# Fitting an antibody to the UPF0102 protein DWQ28_09275

The target is UPF0102 protein DWQ28_09275, from Pseudomonadota: MIRIIGQRWEVCAAQFLRTREVTTIASNVRSRFGEIDLVALDGDTLVFIEVKFRATSRFGPASFSVTKRQQRRIALTADVFRSQHVEYCHWHCRFDIIGFDQSEGQIRLTWLQAAFYNTE

The starting binder is an antibody Fv: VH: EVQLVESGGGLVQPGRSLRLSCAASGFIDFGDEMHWARQVPGKGLEWVSGITLFIGSIEYADSVKGRFAMSRDNAKNSLYLEMNSLRTEDTALYYCAKDEYSDGPSLGNGMAVWGQGTTVTVSS VL: DIQMTQSPSSLSASVGDRVTITCRASQSIFNFLSWYQQKPGKAPKLLINSATSLLSGVPPWFSGSGSGTDFTLTISSLQPEDFATYYCQQSVTAKLTFGQGTKVEIK

Structure prediction before any mutation:
């Protein structure tokens, strides 16, 4: 019997992204503005990913979202990351959400590509 | 603490089949990956196959793809490698191994836990 | 598939020597590189993850460096217990690959 202690939804998201040829290059990226769960490369696109878990699926996949305040904090942290990694400073950026929700003992994964934009 | 114990190795003729087992004791995180690797005595390590425990994706080395099948039995806390159409070049010590993604900022997929191996000899 | 080439294939050194082992990937693997030590008759032991991060319990005279395609394992002062074969391994893709190994022998 496999026992599971200490769930890491970011790890599962990274494994999923790898099956889609999206390589996670950093996790738990922090700045004085906020935090980004995963940073990945999708071809020539630098992708910043927020990972969310909900214990119920009653709200459907489209309800995975971030507030405008959180979007701003993620975008600022992404700018800090790019300034610290000169190889990416001019790359196209995308902001994704990967959501997990539980329904009837099963976990459903939702990948919302380009869930929001950096409007600065 | 996780321990891995391989079994099912033996002497078999080319073209035949063999099933390896890896019994795990202790905690396995659903975010873990498990692998088979092999080593010819006196030679280097070769990765054979791997599985992500939650996502369920399986990958194989090209040298075994189409001949080997990896599977898992959660009730028995066991990992299997069904080896079909065996060849003499499949002769090796086979290890079961597991990574860990349970903590920290690291994204490496290094195999932190290894069994002691089970020997497969393919010979006529 | 990504090929991993280690150099040298073997070496002999004296206790106290600085030993360097290199690993080159056929394409960028970023920092997704692990180093292993394997002693005769034993399973491999993971030493370093993410190119530079020492695992708990690994002696402080081991270090890793590099990113992209070129990586180095350094043993700053070789000890008698450090004779072993060392392997690098990439994990940027789901198909893992090992280097061919470097055997370190103590004179």
């Amino acid at each position: 019997m496999i026992r599971i202690i200490g769930q890491r939804w970011e790890v599962c998201a990274a494994q999923f992204l790898r099956t889609r040829e999206v390589t996670t290059i950093a996790s738990n990226v922090r700045s004085r503005f906020g935090e980004i769960d995963l940073v990945a490369l999708d071809g020539d696109t630098l992708v910043f990913i927020e990972v969310k878990f909900r214990a119920t699926s009653r709200f459907g996949p489209a309800s995975f979202s971030v507030t405008k305040r959180q979007q701003r904090r993620i975008a600022l942290t992404a700018d800090v990351f790019r300034s610290q990694h000169v190889e990416y400073c001019h790359w196209h950026c995308r902001f994704d959400i990967i959501g997990f929700d539980q329904s009837e003992g099963q976990i459903r994964l939702t990948w919302l590509q380009a869930a929001f934009y950096n409007t600065e | 603490e996780v321990q891995l114990v391989e079994s099912g190795g033996g002497l078999v003729q080319p073209g035949r089949s063999l099933r390896l087992s890896c019994a795990a004791s202790g905690f396995i995180d659903f975010g873990d990956e498990m692998h088979w690797a092999r080593q010819v005595p006196g030679k280097g390590l070769e990765w054979v196959s791997g599985i992500t425990l939650f996502i369920g994706s399986i990958e194989y080395a090209d040298s075994v793809k189409g001949r080997f099948a990896m599977s898992r039995d959660n009730a028995k806390n066991s990992l299997y490698l069904e080896m079909n159409s065996l060849r003499t070049e499949d002769t090796a010590l086979y290890y079961c191994a597991k990574d860990e993604y349970s903590d920290g900022p690291s994204l490496g997929n290094g195999m932190a836990v290894w069994g002691q191996g089970t020997t497969v000899t393919v010979s006529s | 598939d990504i090929q991993m080439t280690q150099s040298p294939s073997s070496l002999s050194a004296s206790v106290g020597d600085r030993v360097t082992i290199t690993c080159r990937a056929s394409q960028s693997i970023f920092n997704f590189l692990s180093w292993y030590q394997q002693k005769p008759g034993k399973a491999p032991k993971l030493l370093i993850n993410s190119a530079t991060s020492l695992l708990s319990g690994v002696p402080p005279w081991f270090s890793g460096s590099g990113s992209g395609t070129d990586f180095t394992l350094t043993i700053s002062s070789l000890q008698p217990e450090d004779f072993a074969t060392y392997y690098c391994q990439q994990s940027v893709t789901a198909k893992l690959t090992f280097g061919q190994g470097t055997k370190v022998e103590i004179k």

The site includes a target helix running through W9, V11, C12, Q15, F16 and R18, with neighbouring strands that supply T23, T24, I25, L41, F100, I107 and L109. Binder residues are marked heavy or light, and numbering is sequential along each chain.

All structures and binding changes described here are computed, not measured. Each variant is compared with the parent sequence, meaning the best design so far.

## Loops facing the helix and strands

Problem: Heavy L107 rests against target T24. What follows from L to Q at position 107?

Solution: The mutation is predicted to be very harmful and is dropped. No reliable binding pose emerges. A polar amide is probably a poor substitute for leucine's nonpolar surface here.

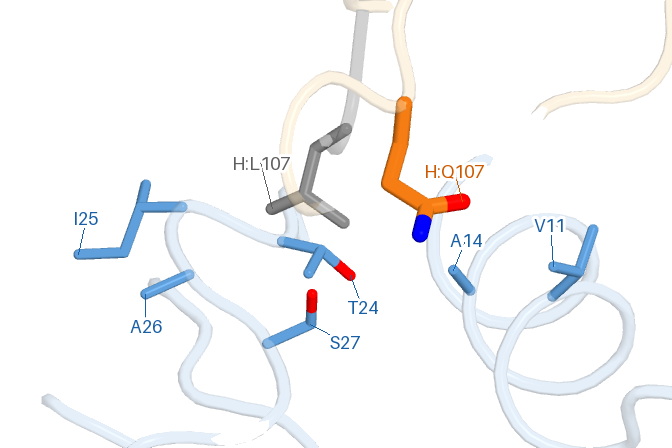
Heavy L to Q at position 107, with the old side chain gray, the new one orange, and target residues including V11, A14 and T24 blue. Dashes in these pictures mark polar contacts in a single prediction; the text counts only contacts that most of the models share.

Problem: Heavy D29 grazes target R3, I4 and I5, while heavy F54 nestles among target W9, C12, F100 and I107. What about D to H at position 29 with F to H at position 54?

Solution: The predicted effect is strongly negative, and neither mutation is kept. The antibody cannot be placed with confidence. Histidine may be too polar for the hydrophobic patch, though either change could be responsible.

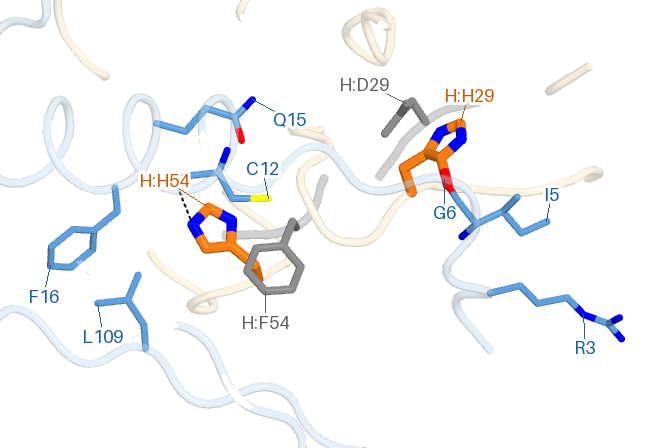
Heavy F to H at position 54 and D to H at position 29, with target R3, I5, C12 and F16.

Problem: Light A94 lies against target R18. How does A to D at position 94 fare?

Solution: It is predicted to be very harmful, so alanine stays. There is no dependable pose to inspect. An acid beside arginine looks attractive, but target R18 already pairs with heavy E33, and a second charge may be costly to bury.

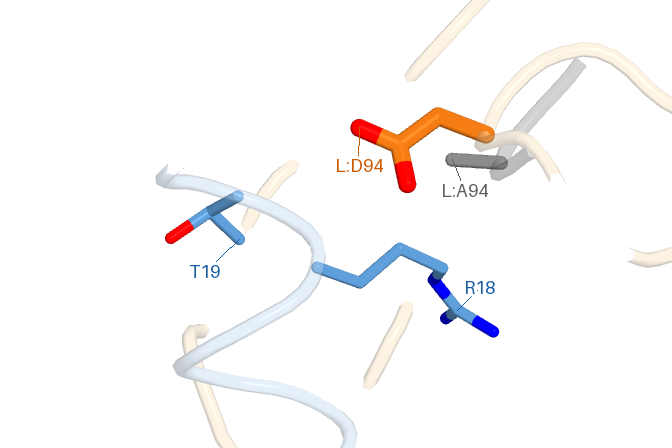
Light A to D at position 94, laid onto the parent's pose beside target R18 and T19.

Problem: Heavy T52 sits against target Q15. What does T to F at position 52 do?

Solution: Its predicted effect is sharply negative, and threonine is retained. No convincing complex results, perhaps because a phenyl ring needs more room than the helix leaves.

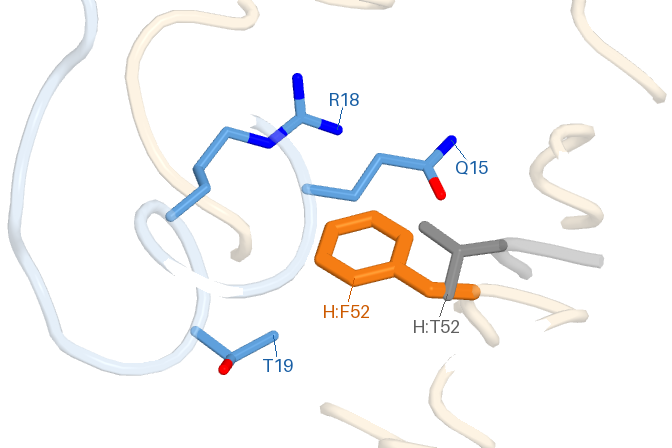
Heavy T to F at position 52, near target Q15, R18 and T19.

Problem: Heavy I28 shares a backbone hydrogen bond with target R3, and heavy Y101 contacts target V11. What comes of I to R at position 28 plus Y to R at position 101?

Solution: The pair is predicted to be very harmful and is discarded. The pose becomes uncertain. Added positive charge may be unwelcome near target R3 and R8, but the two effects cannot be separated.

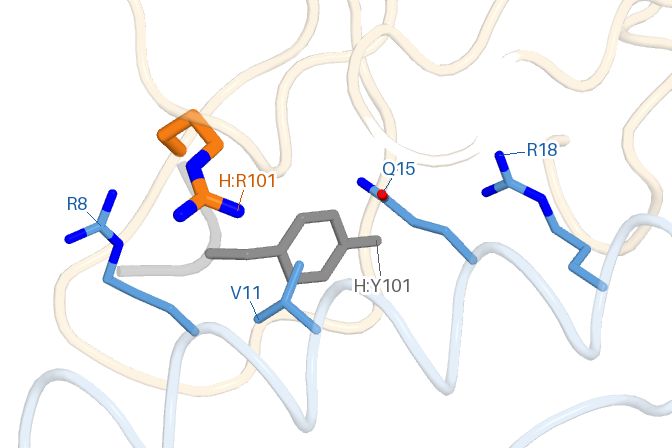
Heavy Y to R at position 101, near target R8, V11, Q15 and R18.

Problem: Light F32 covers target T23 and T24. What happens with F to L at position 32?

Solution: This change is predicted to be harmless but offers no gain, so the parent sequence stands. Leucine only brushes both threonines, suggesting that close packing by the ring is dispensable.

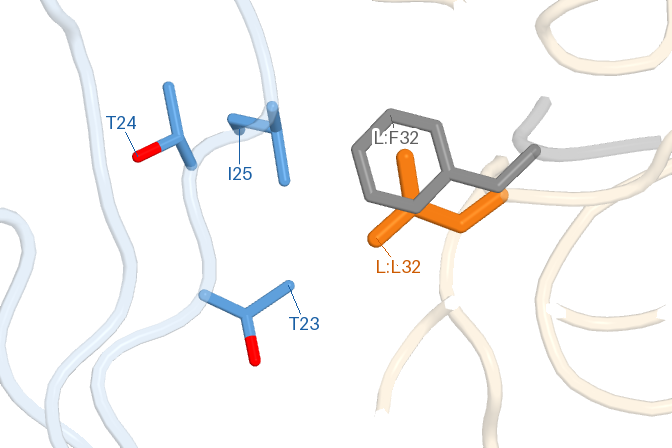
Light F to L at position 32, beside target T23, T24 and I25.

## The first loop of each chain

Problem: Heavy E33 forms a salt bridge with target R18. How does E to D at position 33 compare?

Solution: The predicted effect is strongly negative, and glutamate stays. No trustworthy pose is found. Aspartate keeps the charge but is one carbon shorter, so reach probably matters.

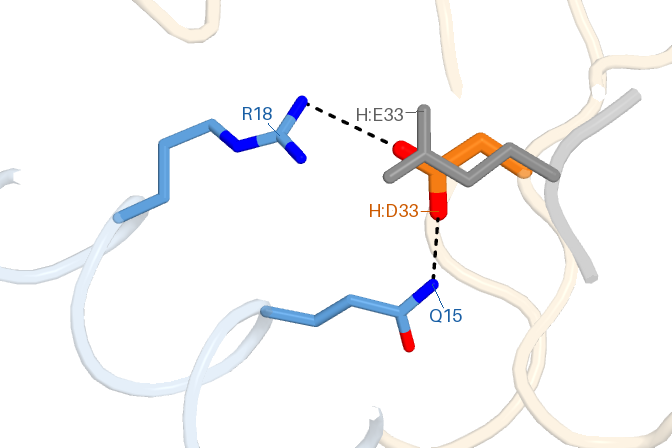
Heavy E to D at position 33, with target Q15 and R18.

Problem: Heavy D29 makes only glancing contact with target R3, I4 and I5. What follows from D to N at position 29?

Solution: The mutation is predicted to be harmful and is set aside. The antibody's placement is uncertain. The old contacts explain little, though a negative charge may help near the target's arginines.

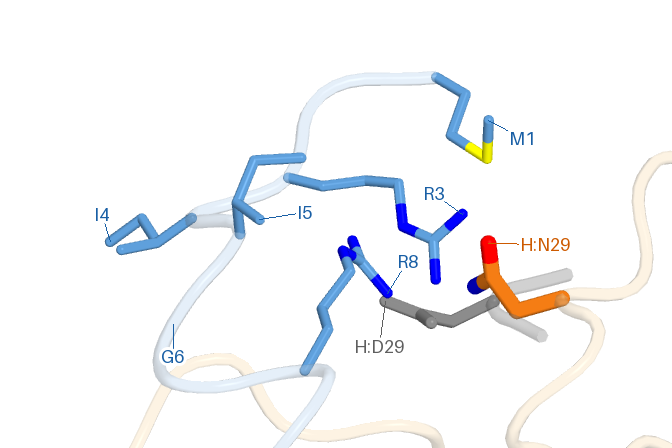
Heavy D to N at position 29, near target R3, I4, I5 and R8.

Problem: Heavy I28 bonds through its backbone to target R3, and light F32 lies on target T23 and T24. What about I to W at heavy position 28 with F to T at light position 32?

Solution: Together they are predicted to be very harmful, and neither is kept. No reliable pose remains. The cause could be tryptophan's bulk, threonine's smaller nonpolar surface, or both.

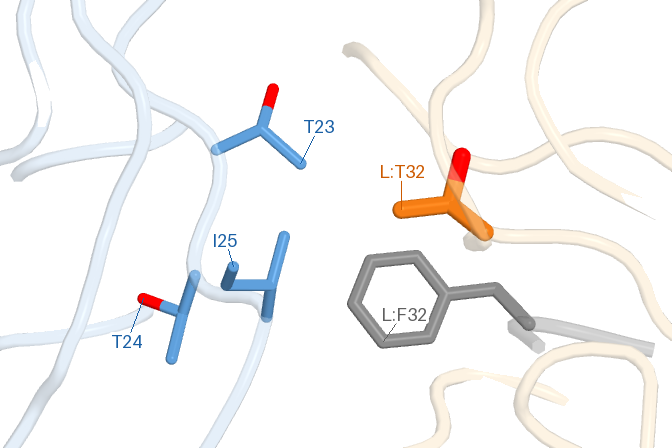
Light F to T at position 32, beside target T23, T24 and I25.

## The hydrophobic patch and target Q15

Problem: Heavy F54 contacts target W9, C12, F100 and I107. What does F to W at position 54 do?

Solution: It is predicted to be helpful and enters the parent sequence. Tryptophan meets target C12, F16, F100 and L109 and hydrogen bonds to target Q15. Heavy F30 trades target W9 for I107, heavy L53 reaches target I2, and heavy L107 gains target V11. The indole probably suits this spot by combining a broad nonpolar face with a hydrogen bond donor.

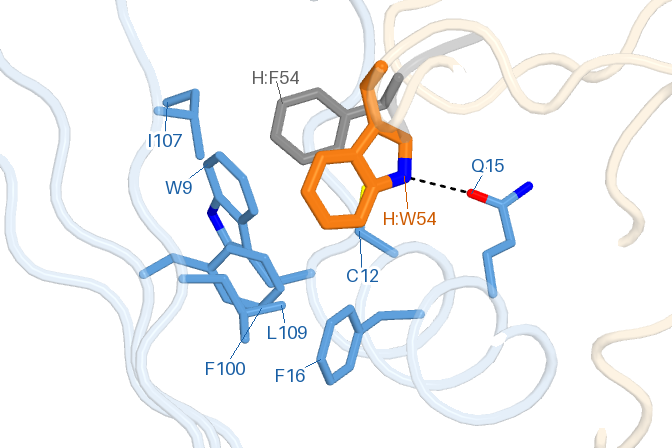
Heavy F to W at position 54, among target C12, Q15, F16, F100 and L109.

Problem: Heavy D29 now leans on target I5, while heavy W54 fills the hydrophobic patch and bonds to target Q15. What comes of D to E at position 29 with W to A at position 54?

Solution: The predicted effect is strongly negative, so the parent sequence is unchanged. The complex has no dependable pose. Losing the indole is a plausible cause, although the longer acid may contribute.

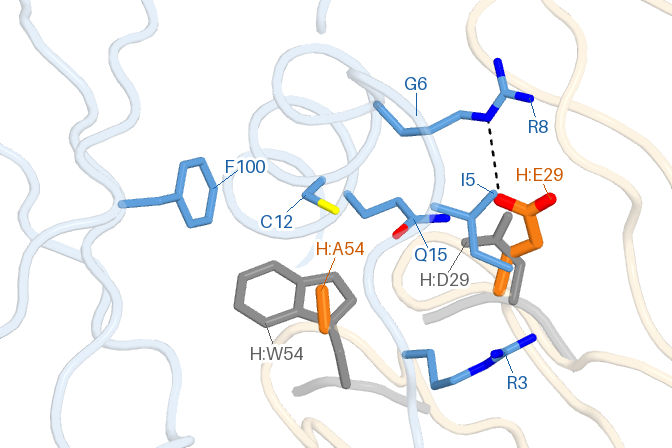
Heavy W to A at position 54 and D to E at position 29, with target I5, C12, Q15 and F100.

Problem: The backbone of heavy G31 hydrogen bonds to target Q15. How does G to I at position 31 fare?

Solution: The predicted effect is positive, and isoleucine is carried forward. The bond to target Q15 persists, while heavy I28 and F30 lose backbone bonds to target R3 and heavy L53 leaves target I2. These contact changes do not explain the gain.

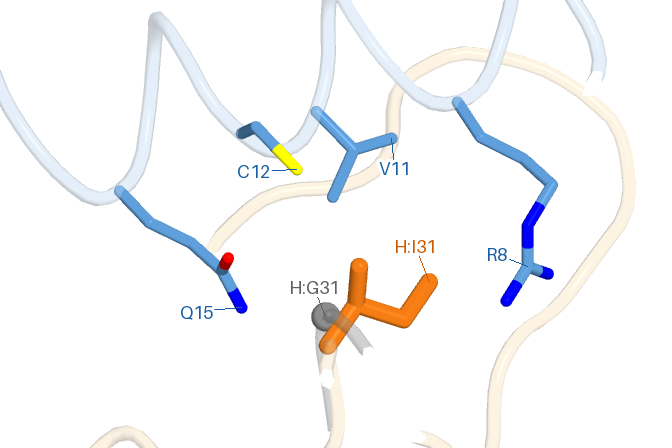
Heavy G to I at position 31, near target R8, V11, C12 and Q15.

## The helix ends and the threonine strand

Problem: Heavy D29 now skims target R8, and light F32 rests on target T23. What happens with D to G at heavy position 29 and F to L at light position 32?

Solution: The combination is predicted to be harmful and is dropped. Glycine makes no consistent contact, leucine just grazes target T24, and heavy Y101 loses target R8. Since the leucine was harmless in an earlier parent sequence, suspicion falls on removing the aspartate.

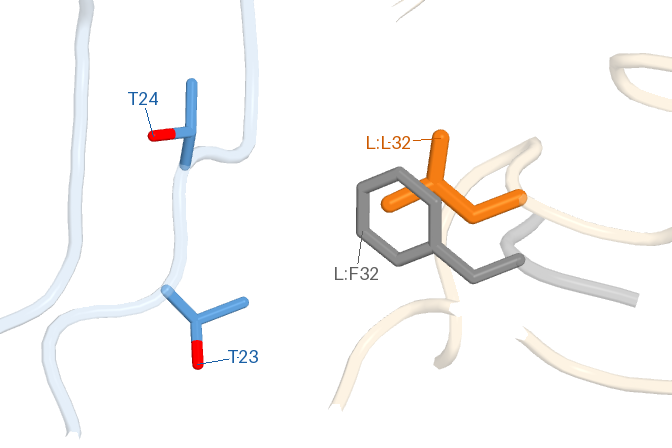
Light F to L at position 32, with target T23 and T24.

Problem: Heavy Y101 lies against target R8 in the parent sequence. What follows from Y to F at position 101?

Solution: The predicted effect is neutral, and tyrosine stays. Phenylalanine contacts target R3 and V11 instead, so the hydroxyl appears unnecessary.

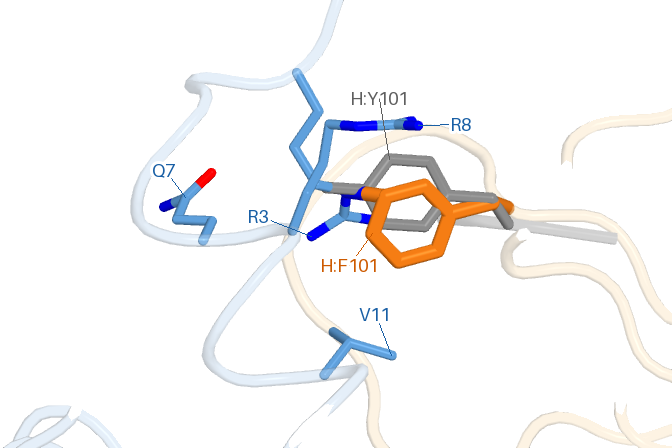
Heavy Y to F at position 101, near target R3, Q7, R8 and V11.

Problem: Heavy S57 lightly brushes target T19, and light F32 contacts target T23. What about S to A at heavy position 57 with F to Y at light position 32?

Solution: This variant is predicted to be helpful, and both mutations join the parent sequence. Alanine has no lasting target contact. Tyrosine stays on target T23 and adds a hydrogen bond to the backbone of target T24. That bond is a plausible reason, but neither mutation is tested alone.

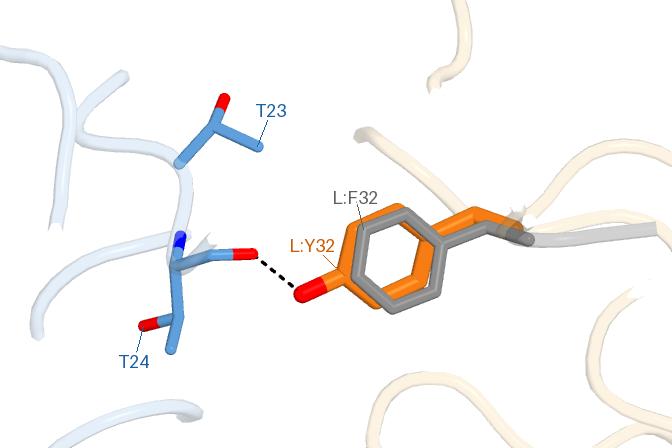
Light F to Y at position 32, beside target T23 and T24.

Problem: Light V92 sits at the fringe of target R18 and T23. What does V to A at position 92 do?

Solution: It is predicted to be harmless, with no clear benefit, so valine remains. Alanine keeps the same faint contacts, and light Y32 gains packing against target T24. Valine's extra bulk seems to matter little.

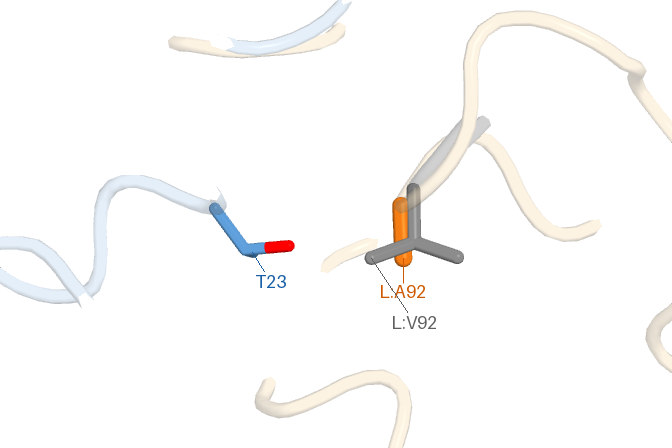
Light V to A at position 92, near target T23.

## The whole interface

The best design has G to I at position 31, F to W at position 54 and S to A at position 57 of the heavy chain, plus F to Y at position 32 of the light chain. Its interface is modelled with confidence, and its predicted binding is far better than the starting design's.

Its sequence is: VH: EVQLVESGGGLVQPGRSLRLSCAASGFIDFIDEMHWARQVPGKGLEWVSGITLWIGAIEYADSVKGRFAMSRDNAKNSLYLEMNSLRTEDTALYYCAKDEYSDGPSLGNGMAVWGQGTTVTVSS VL: DIQMTQSPSSLSASVGDRVTITCRASQSIFNYLSWYQQKPGKAPKLLINSATSLLSGVPPWFSGSGSGTDFTLTISSLQPEDFATYYCQQSVTAKLTFGQGTKVEIK

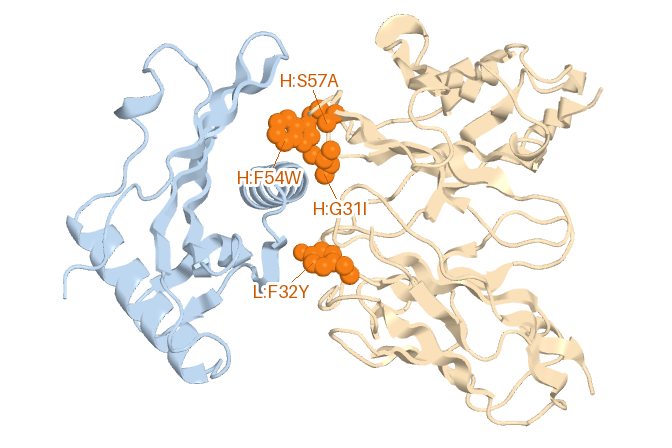
The final complex, with the target pale blue, the binder pale orange, and side chains that differ from the start as orange spheres.

The predictions favor large aromatic side chains on the hydrophobic patch. Heavy W54 covers target C12, F16, F100 and I107 while bonding to Q15, with heavy F30 and I55 packing alongside. Along the helix, they favor isoleucine at heavy 31, which meets target R8 in the final model, and a compact residue at heavy 52 against target Q15. Either tyrosine or phenylalanine serves at heavy 101.

They also favor two well-placed acids: in the final model, heavy E33 pairs with target R18 and heavy D29 with target R8. Toward the strand, nonpolar heavy L107 spans target V11, A14 and T24, and light F30 covers target T23, I25 and L41. Light Y32 adds a ring that can bond to the target backbone.

The predictions argue against shortening heavy E33, neutralizing heavy D29, putting a polar amide at heavy 107 or a large ring at heavy 52, and adding an acid at light 94. Smaller residues at heavy 54 and arginines at heavy 28 and 101 also look risky, although that evidence comes only from paired mutations.